# A helical minibinder against Csm2

## The starting design and its footprint

The starting design was a 70-residue minibinder with three helices, set against a mostly helical face of Csm2, a type III-A CRISPR-associated protein from Nostocales.

Target sequence: MNKQDDGQNLQSKPVPKKIITSQASFEPQINENISTRMVKKIDKLSALKEYKTRDLVEDSEELGRELSKKLKTTQIRKFLDAVNRLKAQLADKGFTEEIKSELILLRPKLAYAAARQPGSMDSLQQVLEAAIKKVEDDPDNFKRFVQLIESIIAYHKASGGREQ

Starting binder sequence: SGYTEEDYQEILRATYEGLQVIRDYAREKGLSDAEMMELMRKKLAWVLEGLPDDLAERLAAAIARGEPPQ

A model of the two together, with the target as the first chain:
Amino acid sequence: MNKQDDGQNLQSKPVPKKIITSQASFEPQINENISTRMVKKIDKLSALKEYKTRDLVEDSEELGRELSKKLKTTQIRKFLDAVNRLKAQLADKGFTEEIKSELILLRPKLAYAAARQPGSMDSLQQVLEAAIKKVEDDPDNFKRFVQLIESIIAYHKASGGREQ
Amino acid sequence: SGYTEEDYQEILRATYEGLQVIRDYAREKGLSDAEMMELMRKKLAWVLEGLPDDLAERLAAAIARGEPPQ
């Protein structure tokens, strides 16, 4: 019956768990839209692979839900097809200089896709433009970029987003 | 139309920036002038694919003239 041996709480490591969970469950939410918050987060990363998967999934769910209200995915199909071709090239040939150059050339395609849906795609364009800047020469960054796009599109669909 | 003048300038700027990256790549890899010209032609065609004809022609003409984005 020795259950209260609480004398030895000897944590030499100050691991502040941010025990906010214990009491302050509510953090004041700033009134920025999700795309602005994502761009700020991405801009602070030294590399896109540092975008933690949990954050990426949560952020992508919120952005996808927002986009589902107006964005129609048929309007960005050629852009998504270009991304899928780069993903296939990576799997086939590895992270080549050609993939890096074609990643940059996604930008004019993205800008045109946004122009076709004024006001409904700007948030997605801003997030993806910020992410492209953080891919550079690292295939892990490119993989994170693809994960980001796939997550946003998946949550767009899951939230009732239309294709047409 | 499907784009404004501001949209056009953004697309032109993004295209120029991407093509400059490709030129640097070609020089780093030591491609011949002929190989570089073919690569640049191929990559420009890739960008223009799927754009409406008037926009594609406008972009191609501006790039051929070396017209800078505003």
């Amino acid at each position: 019956m020795n259950k209260q041996d609480d004398g030895q709480n000897l944590q030499s490591k100050p691991v502040p768990k941010k025990i906010i969970t214990s009491q302050a469950s509510f953090e004041p939410q700033i009134n920025e839209n999700i795309s602005t918050r994502m761009v700020k987060k991405i801009d602070k990363l030294s590399a896109l692979k540092e975008y933690k998967t949990r954050d990426l999934v949560e952020d992508s769910e919120e952005l996808g839900r927002e986009l589902s209200k107006k964005l129609k995915t048929t309007q960005i199909r050629k852009f998504l097809d270009a991304v899928n071709r780069l993903k296939a090239q990576l799997a086939d040939k590895g992270f080549t200089e050609e993939i890096k150059s074609e990643l940059i050339l996604l930008r004019p395609k993205l800008a045109y896709a946004a122009a076709r849906q004024p006001g409904s795609m700007d948030s997605l364009q801003q997030v993806l433009e910020a992410a492209i800047k953080k891919v550079e020469d690292d295939p892990d960054n490119f993989k994170r970029f693809v994960q980001l796009i796939e997550s946003i599109i998946a949550y767009h669909k899951a939230s009732g987003g239309r294709e047409q | 139309s499907g784009y404004t003048e501001e949209d056009y300038q953004e697309i032109l700027r993004a295209t120029y920036e991407g093509l400059q990256v490709i030129r640097d790549y070609a020089r780093e890899k030591g491609l011949s002038d002929a190989e570089m010209m073919e690569l640049m032609r191929k990559k420009l065609a890739w960008v223009l694919e799927g754009l409406p004809d008037d926009l594609a022609e406008r972009l191609a003409a501006a790039i051929a003239r070396g017209e800078p984005p505003q």

Binder helix 1 ran along the site. Its D7 lay against target A115, E10 hydrogen-bonded to target Q125, and I11 and A14 covered the target's R107, P108, A111 and Y112. Further on, E17 formed a salt bridge with target R107, while V21, I22 and Y25 met the target's E97, S101, I104 and L105. From helix 2, binder K43, W46 and V47 gathered around target L105. Binder L51 and P52 in the following loop joined L55 of helix 3 around target Y112.

Nothing was measured: all structures came from a prediction model, and all effects from its scoring of the interface. Each candidate was made from the best design so far, called the baseline, and compared with it.

## Helix 1 and the face around target R107

The first candidate carried E17->V and scored far below the baseline. In helix 1, the glutamate had paired with the positive charge of target R107, which a short, uncharged valine cannot do. The candidate could not be placed reliably on the target, so the lost salt bridge was a likely cause but only an inferred one.

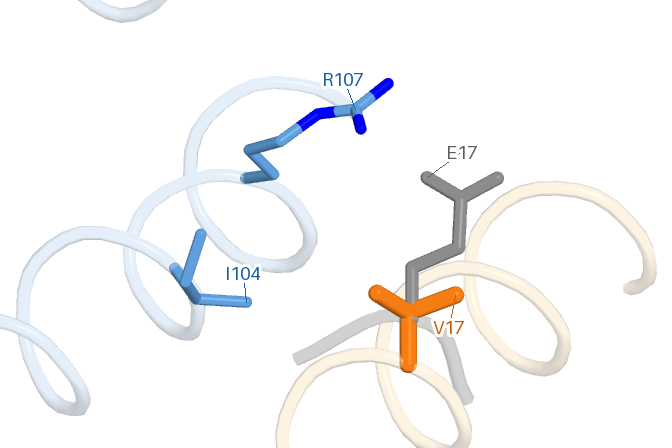
E17->V beside target I104 and R107, with the old side chain in gray, the new one in orange and target residues in blue. The close-ups each come from a single predicted structure, whose polar contacts are dashed; some don't hold up in repeat predictions, and the text doesn't count them.

The combination of E10->M, I11->Y, E17->G and P52->I was predicted to be very damaging, and its position on the target was uncertain. Methionine could not reproduce the hydrogen bond to target Q125, tyrosine added bulk where I11 had met target A111 and Y112, and glycine removed the partner of target R107. The loop proline beside target Y112 was also gone, so no single cause could be identified.

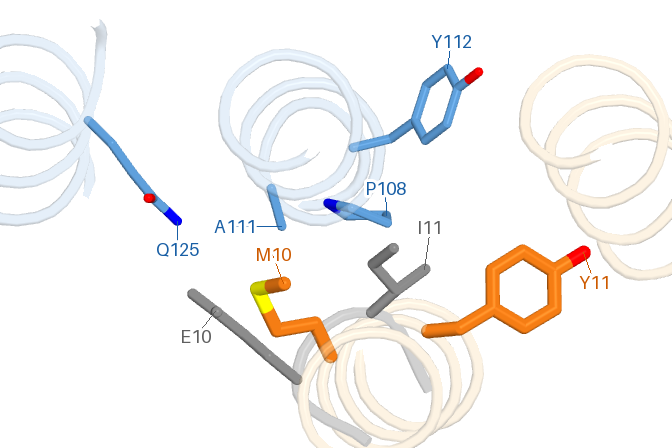
E10->M and I11->Y laid onto the baseline pose, with target P108, A111, Y112 and Q125.

A candidate with V21->N, Y25->R, K43->Y and V47->Y scored far below the baseline. No dependable complex emerged. In helix 1, polar side chains replaced those resting on target I104 and E97. In helix 2, the lysine that had paired with target E98 and E102 was removed, and the incoming tyrosines may have crowded target L105 and P108.

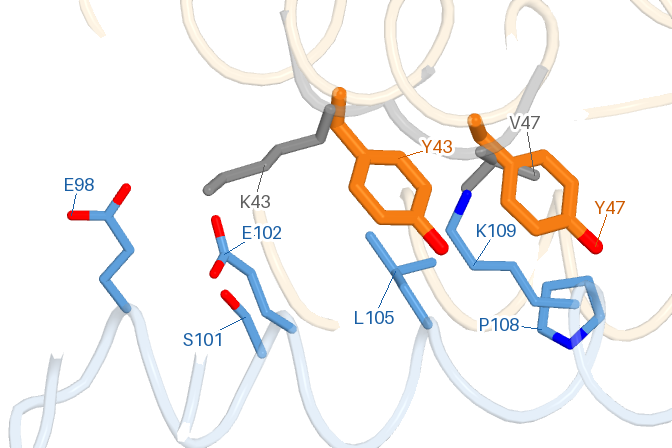
K43->Y and V47->Y laid onto the baseline pose, with target E98, S101, E102, L105, P108 and K109.

Together, E10->D, L19->Q, V21->Y and P52->I were predicted to impair binding severely. Binder V21 had rested on target I104 and L19 had grazed target L105, so a large ring and a polar amide may have fitted this hydrophobic patch poorly. The placement was unresolved, however, and the shorter acid or the altered loop could equally have contributed.

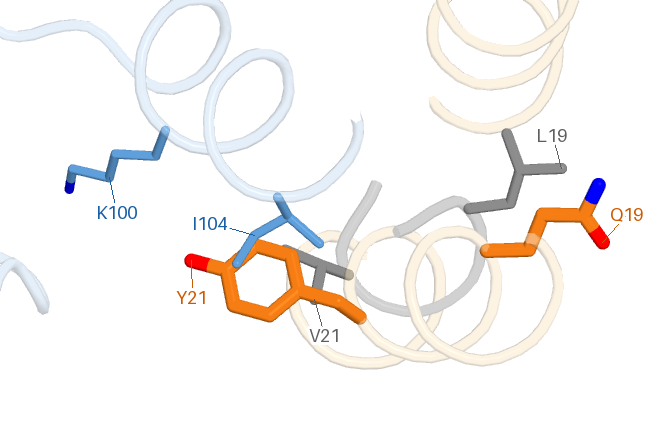
V21->Y and L19->Q, shown with target K100 and I104.

The pair I11->T and Y25->H scored below the baseline. Threonine offered less hydrocarbon than isoleucine to target A111 and Y112, and histidine put a smaller ring where tyrosine had leaned on target E97. Poorer packing along helix 1 was plausible, although there was no trustworthy complex in which to check it.

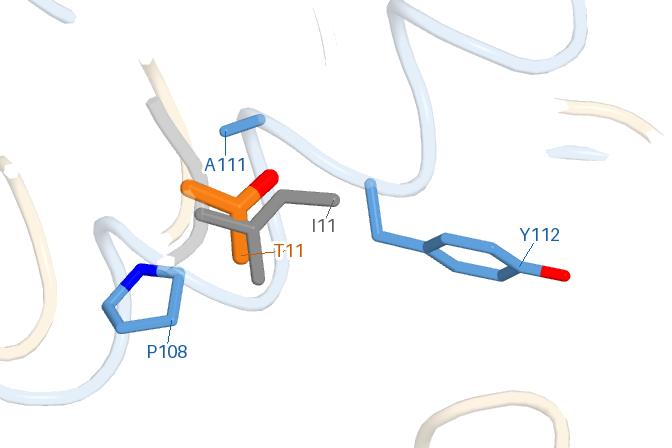
I11->T near target P108, A111 and Y112.

## The loop beside target Y112 and the middle of helix 1

On its own, P52->Y was predicted to be very damaging. The proline had sat against target Y112, and the candidate found no well-defined placement. Proline restricts the backbone as well as supplying a compact nonpolar surface, so tyrosine may have loosened the loop or been too large for the space.

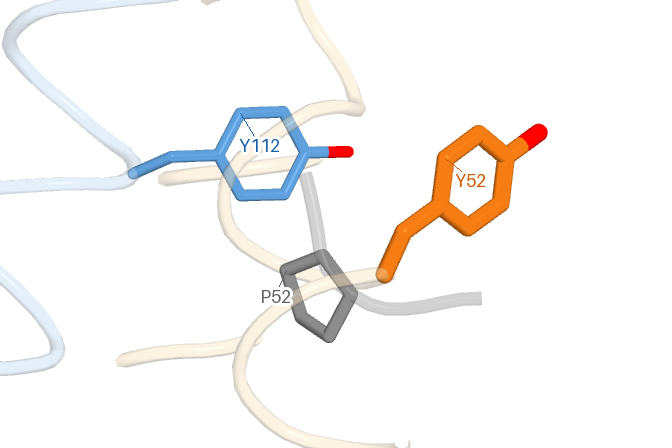
P52->Y beside target Y112.

The substitution A14->G scored far below the baseline. Alanine's methyl group had nestled against target R107 and P108. Glycine removes that group and tends to destabilize helices, and either effect could explain why the binder no longer settled clearly on the site.

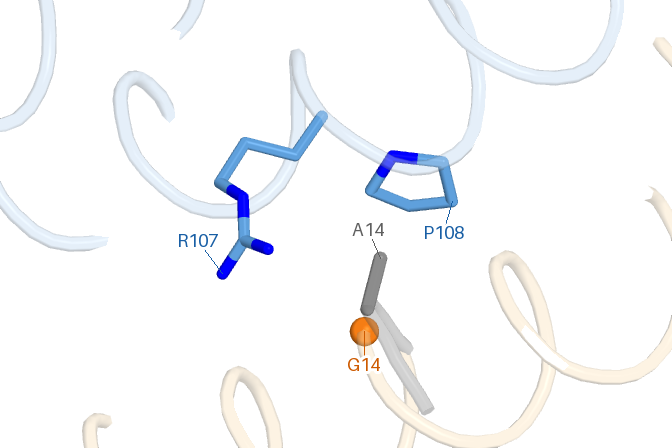
A14->G laid onto the baseline pose, with target R107 and P108.

Reversing a charge in helix 1 with E17->K was predicted to impair binding severely. The placement was uncertain, but in the baseline arrangement lysine would have faced the like charge of target R107. Since valine had also fared badly, the simplest reading was that binder position 17 needed to supply a negative partner for that arginine.

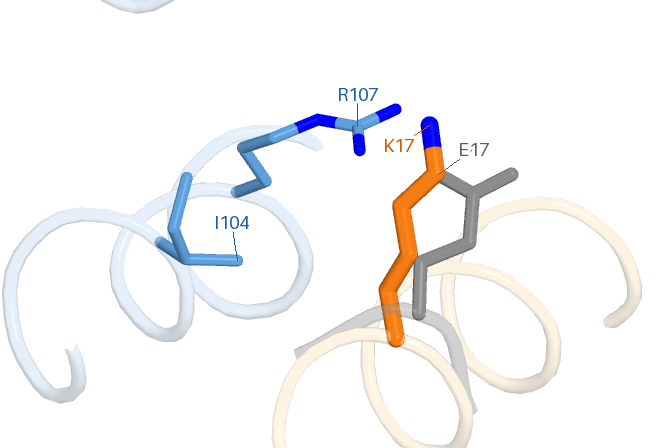
E17->K laid onto the baseline pose, with target I104 and R107.

With G2->H, E10->D, V47->I and L55->F, the next candidate scored far below the baseline. Binder G2 had only brushed target A115 and R116, whereas V47 had fitted against target L105 and P108, and L55 against target Y112. All of these side chains grew while the acid facing target Q125 shrank. Without a reliable complex, crowding could not be distinguished from lost reach.

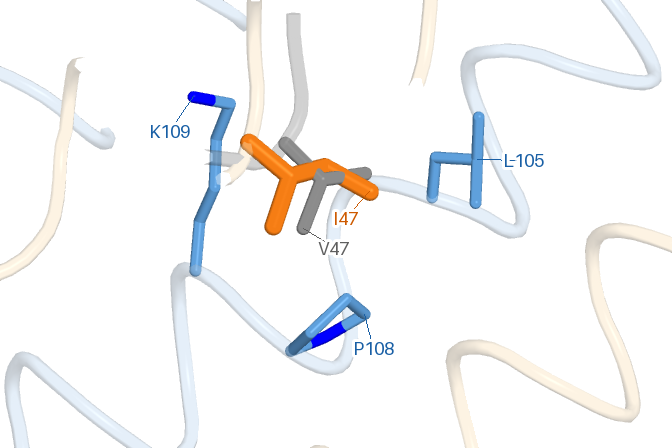
V47->I laid onto the baseline pose, with target L105, P108 and K109.

The set A14->E, I22->M, E49->Q and P52->I was predicted to be very damaging and gave no clear docking arrangement. A glutamate near target R107 might seem attractive, but the space that held A14 may have been too tight for it. The other substitutions obscured that question by changing the residues against target S101, L105 and Y112 and neutralizing an acid that had skimmed target K109.

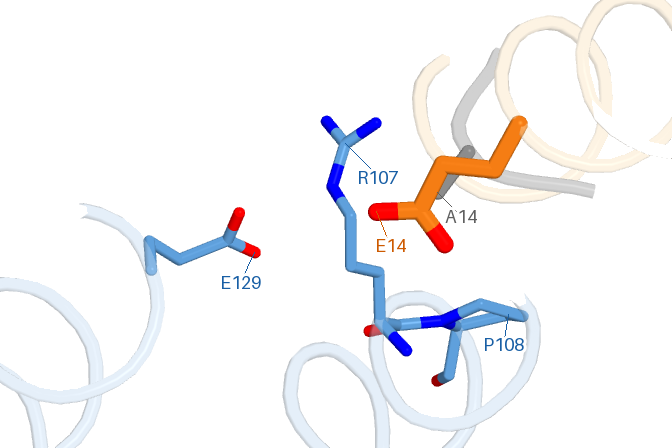
A14->E laid onto the baseline pose, with target R107, P108 and E129.

## The rim, from target E97 to Q125

A candidate combining Y25->Q, K29->R, K42->T and P52->L scored far below the baseline and could not be positioned with confidence. Binder K29 and K42 had made no lasting target contact, while Y25 had met target E97 and P52 target Y112. Given the earlier result with P52->Y, losing the proline was a reasonable suspect, though it was not isolated here.

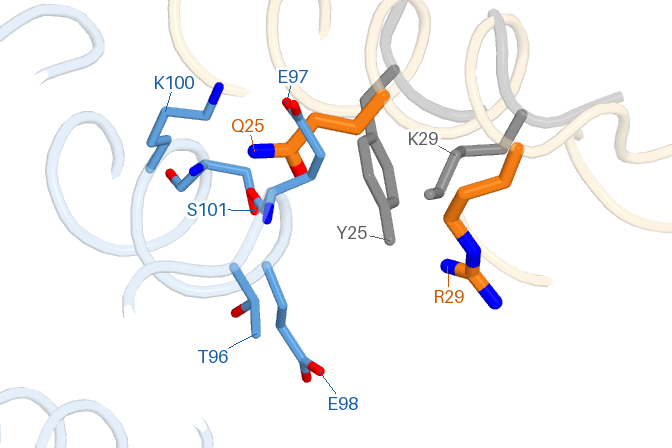
Y25->Q and K29->R laid onto the baseline pose, with target T96, E97, E98, K100 and S101.

Pairing D7->S with L55->V was predicted to impair binding greatly. Both substitutions shortened a side chain, one in helix 1 against target A115 and the other in helix 3 against target Y112. That end of the interface may have been left underfilled, but the new contacts could not be established.

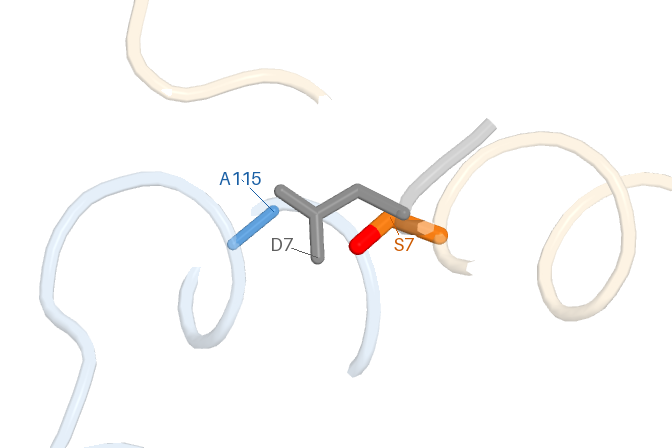
D7->S beside target A115.

The candidate with I22->H and G50->F scored far below the baseline. Histidine brought a polar ring to where isoleucine had covered target S101 and L105. The loop glycine had made only glancing contact with target K78 and Y112, but it may have allowed a turn that phenylalanine disfavors. The modelled complex was too uncertain to decide between these explanations.

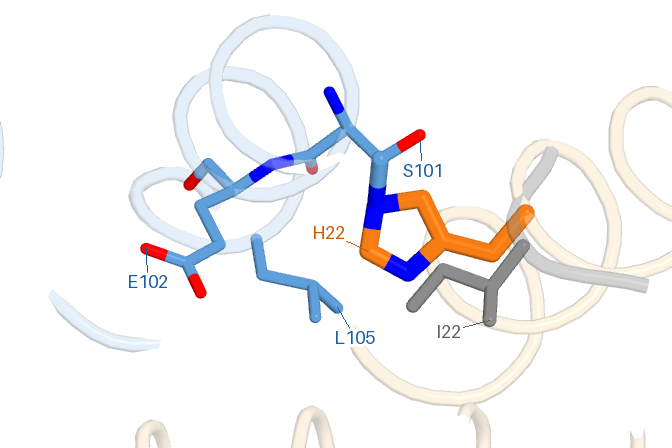
I22->H near target S101, E102 and L105.

Introducing E10->I, V47->E, E49->Y and L51->N was predicted to be very damaging, with no settled placement. Binder position 47 gained a charge where it had faced the nonpolar target L105 and P108, and position 51 became polar beside target Y112. Burying such groups without partners is usually costly. Replacing the acids near target Q125 and K109 may have added to the loss.

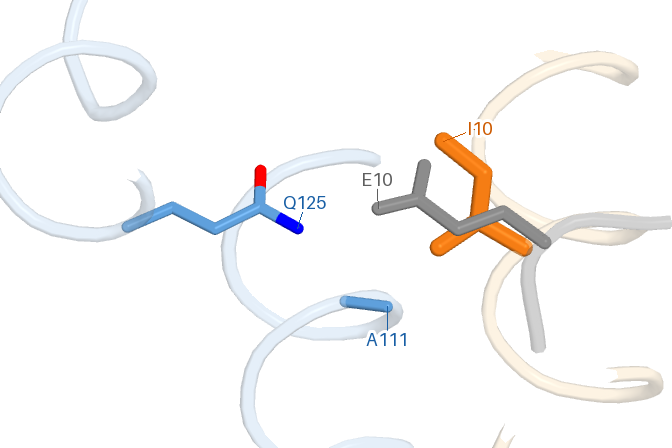
E10->I laid onto the baseline pose, with target A111 and Q125.

Tested alone, E10->D scored below the baseline. The glutamate had lain across target A111 and hydrogen-bonded to Q125, despite the like charge of target E129 nearby. Aspartate is one methylene shorter and may have kept the repulsion while losing the favorable contacts, though its placement was too doubtful to confirm this.

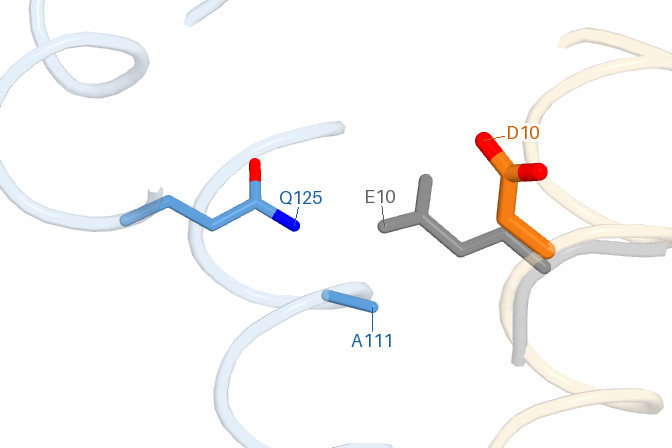
E10->D near target A111 and Q125.

## Helix 2 and the far end of helix 1

The baseline was still the starting design when L39->Y and W46->F were introduced into helix 2, and the pair was predicted to improve binding. L39 had lacked a steady contact, whereas Y39 lightly touched target E97 and S101. F46 gave up tryptophan's contact with target A82 and gained one with E102, while retaining L105 and K109, including a backbone hydrogen bond to the latter.

Nearby, binder K43 shifted its packing from target E102 to S101, to which it also hydrogen-bonded, and binder E49 gained a salt bridge with target R85. The smaller ring may have let helix 2 settle differently, but neither substitution could be credited alone. Both were carried forward.

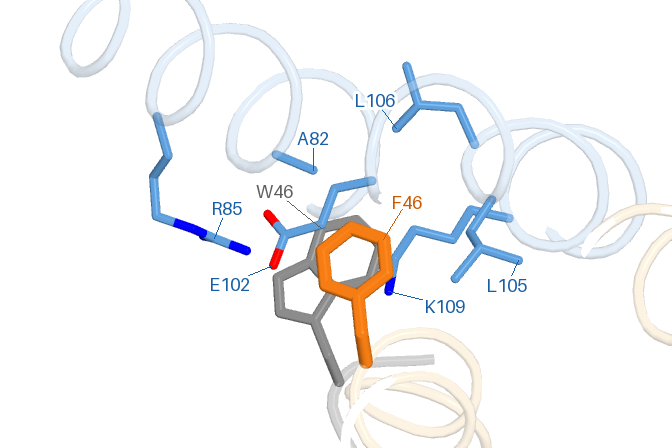
W46->F among target A82, R85, E102, L105, L106 and K109.

Next came Y25->R, which scored far above the baseline. In that baseline, the tyrosine no longer held any steady target contact. The long, positive arginine reached from helix 1 to D137 in a target loop and formed a salt bridge. The gain may have come from that pairing, from removing an unengaged ring, or from both. The same substitution had appeared in the third candidate, showing how a group result can conceal a useful change. R25 joined the baseline.

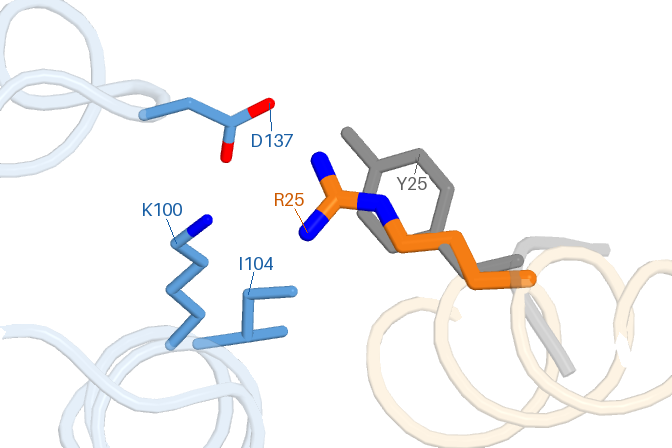
Y25->R with target K100, I104 and D137.

The combination Y8->F, M37->E, K43->M and L51->F was predicted to be advantageous. Binder positions 8 and 37 had no persistent target contact before or after. M43 gave up lysine's salt bridge to target E98 and hydrogen bond to S101, and lay across target S101, E102 and L105. In the loop, F51 kept the contact with target Y112 and extended to K109.

Elsewhere, binder T15 came against target P108, and binder Y39 formed hydrogen bonds to target S101 and the backbone of E97. Closer packing and these new bonds may have outweighed the lost polar contacts, although the individual contributions were unknown. All four substitutions were kept.

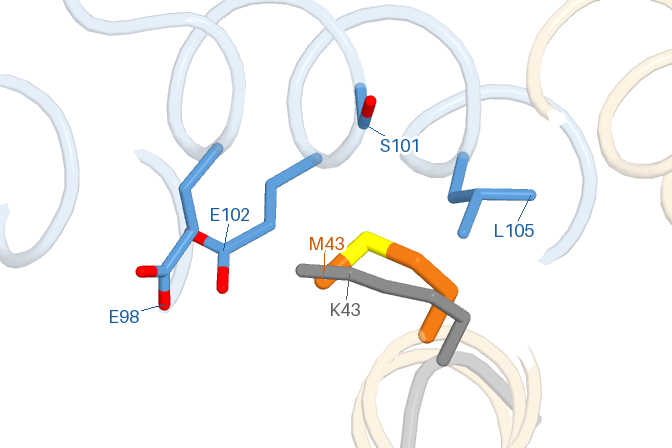
K43->M beside target E98, S101, E102 and L105.

A candidate with E10->K and R25->V scored about level with the baseline and was not adopted. K10 lost the hydrogen bond to target Q125 and merely grazed A111. V25 lost the salt bridge to target D137 and only brushed E97, and binder I22 lost its contact with target I104. Against these losses, the like-charge pairings of E10 with target E129 and of R25 with target K100 disappeared, which may have compensated. Neither lost polar bond was therefore indispensable in this setting, and the salt bridge may not have been the whole explanation for Y25->R.

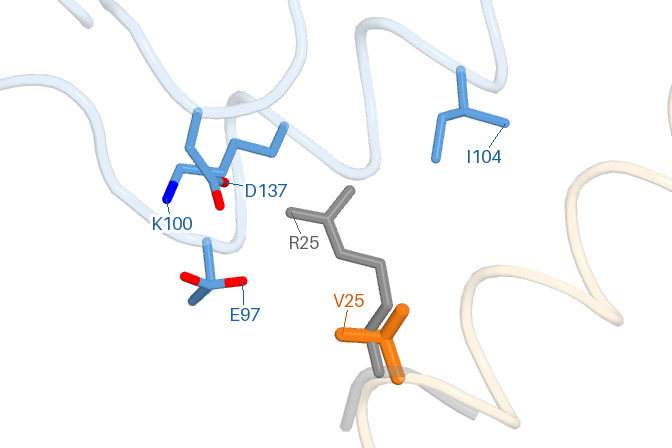
R25->V with target E97, K100, I104 and D137.

## The interface as a whole

The best design carried Y8->F, Y25->R, M37->E, L39->Y, K43->M, W46->F and L51->F. It scored far above the starting design, and its interface was predicted with confidence.

Final binder sequence: SGYTEEDFQEILRATYEGLQVIRDRAREKGLSDAEMEEYMRKMLAFVLEGFPDDLAERLAAAIARGEPPQ

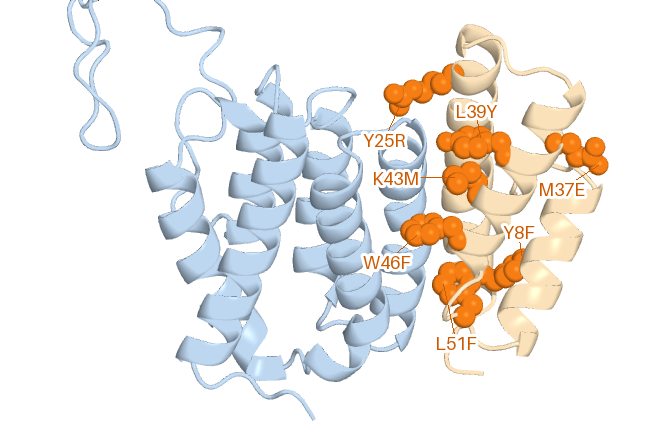
The whole final complex, with the target in pale blue, the binder in pale orange and the side chains that differ from the start as orange spheres.

The predictions favored a closely fitted nonpolar surface over the target strip of I104, L105, P108, A111 and Y112. Binder helix 1 supplied I11, a small alanine at 14, T15, L19 and I22. Helix 2 added a flexible methionine at 43, phenylalanine at 46 and a compact valine at 47, while F51, P52 and L55 surrounded target Y112. The backbone at binder positions 46, 47 and 49 hydrogen-bonded to target K109. Many of these positions were changed only in groups, so their individual preferences remained tentative.

Around that core, the predictions favored complementary polar groups, most clearly glutamate at binder position 17 opposite target R107. Arginine at 25 was much preferred to tyrosine, and glutamate at 10 to aspartate, although V25 and K10 together were predicted to be tolerated. In the final model, binder Y39 hydrogen-bonded to target E97 and S101, and binder K29, K42 and E49 paired with target E97, E98 and R85, respectively.

The changes most clearly disfavored by the predictions were removing or reversing the charge at binder position 17, reducing A14 to glycine and replacing P52. With less certainty, they also argued against polar or charged side chains at binder positions 11, 22, 47 and 51, which faced the target's nonpolar strip.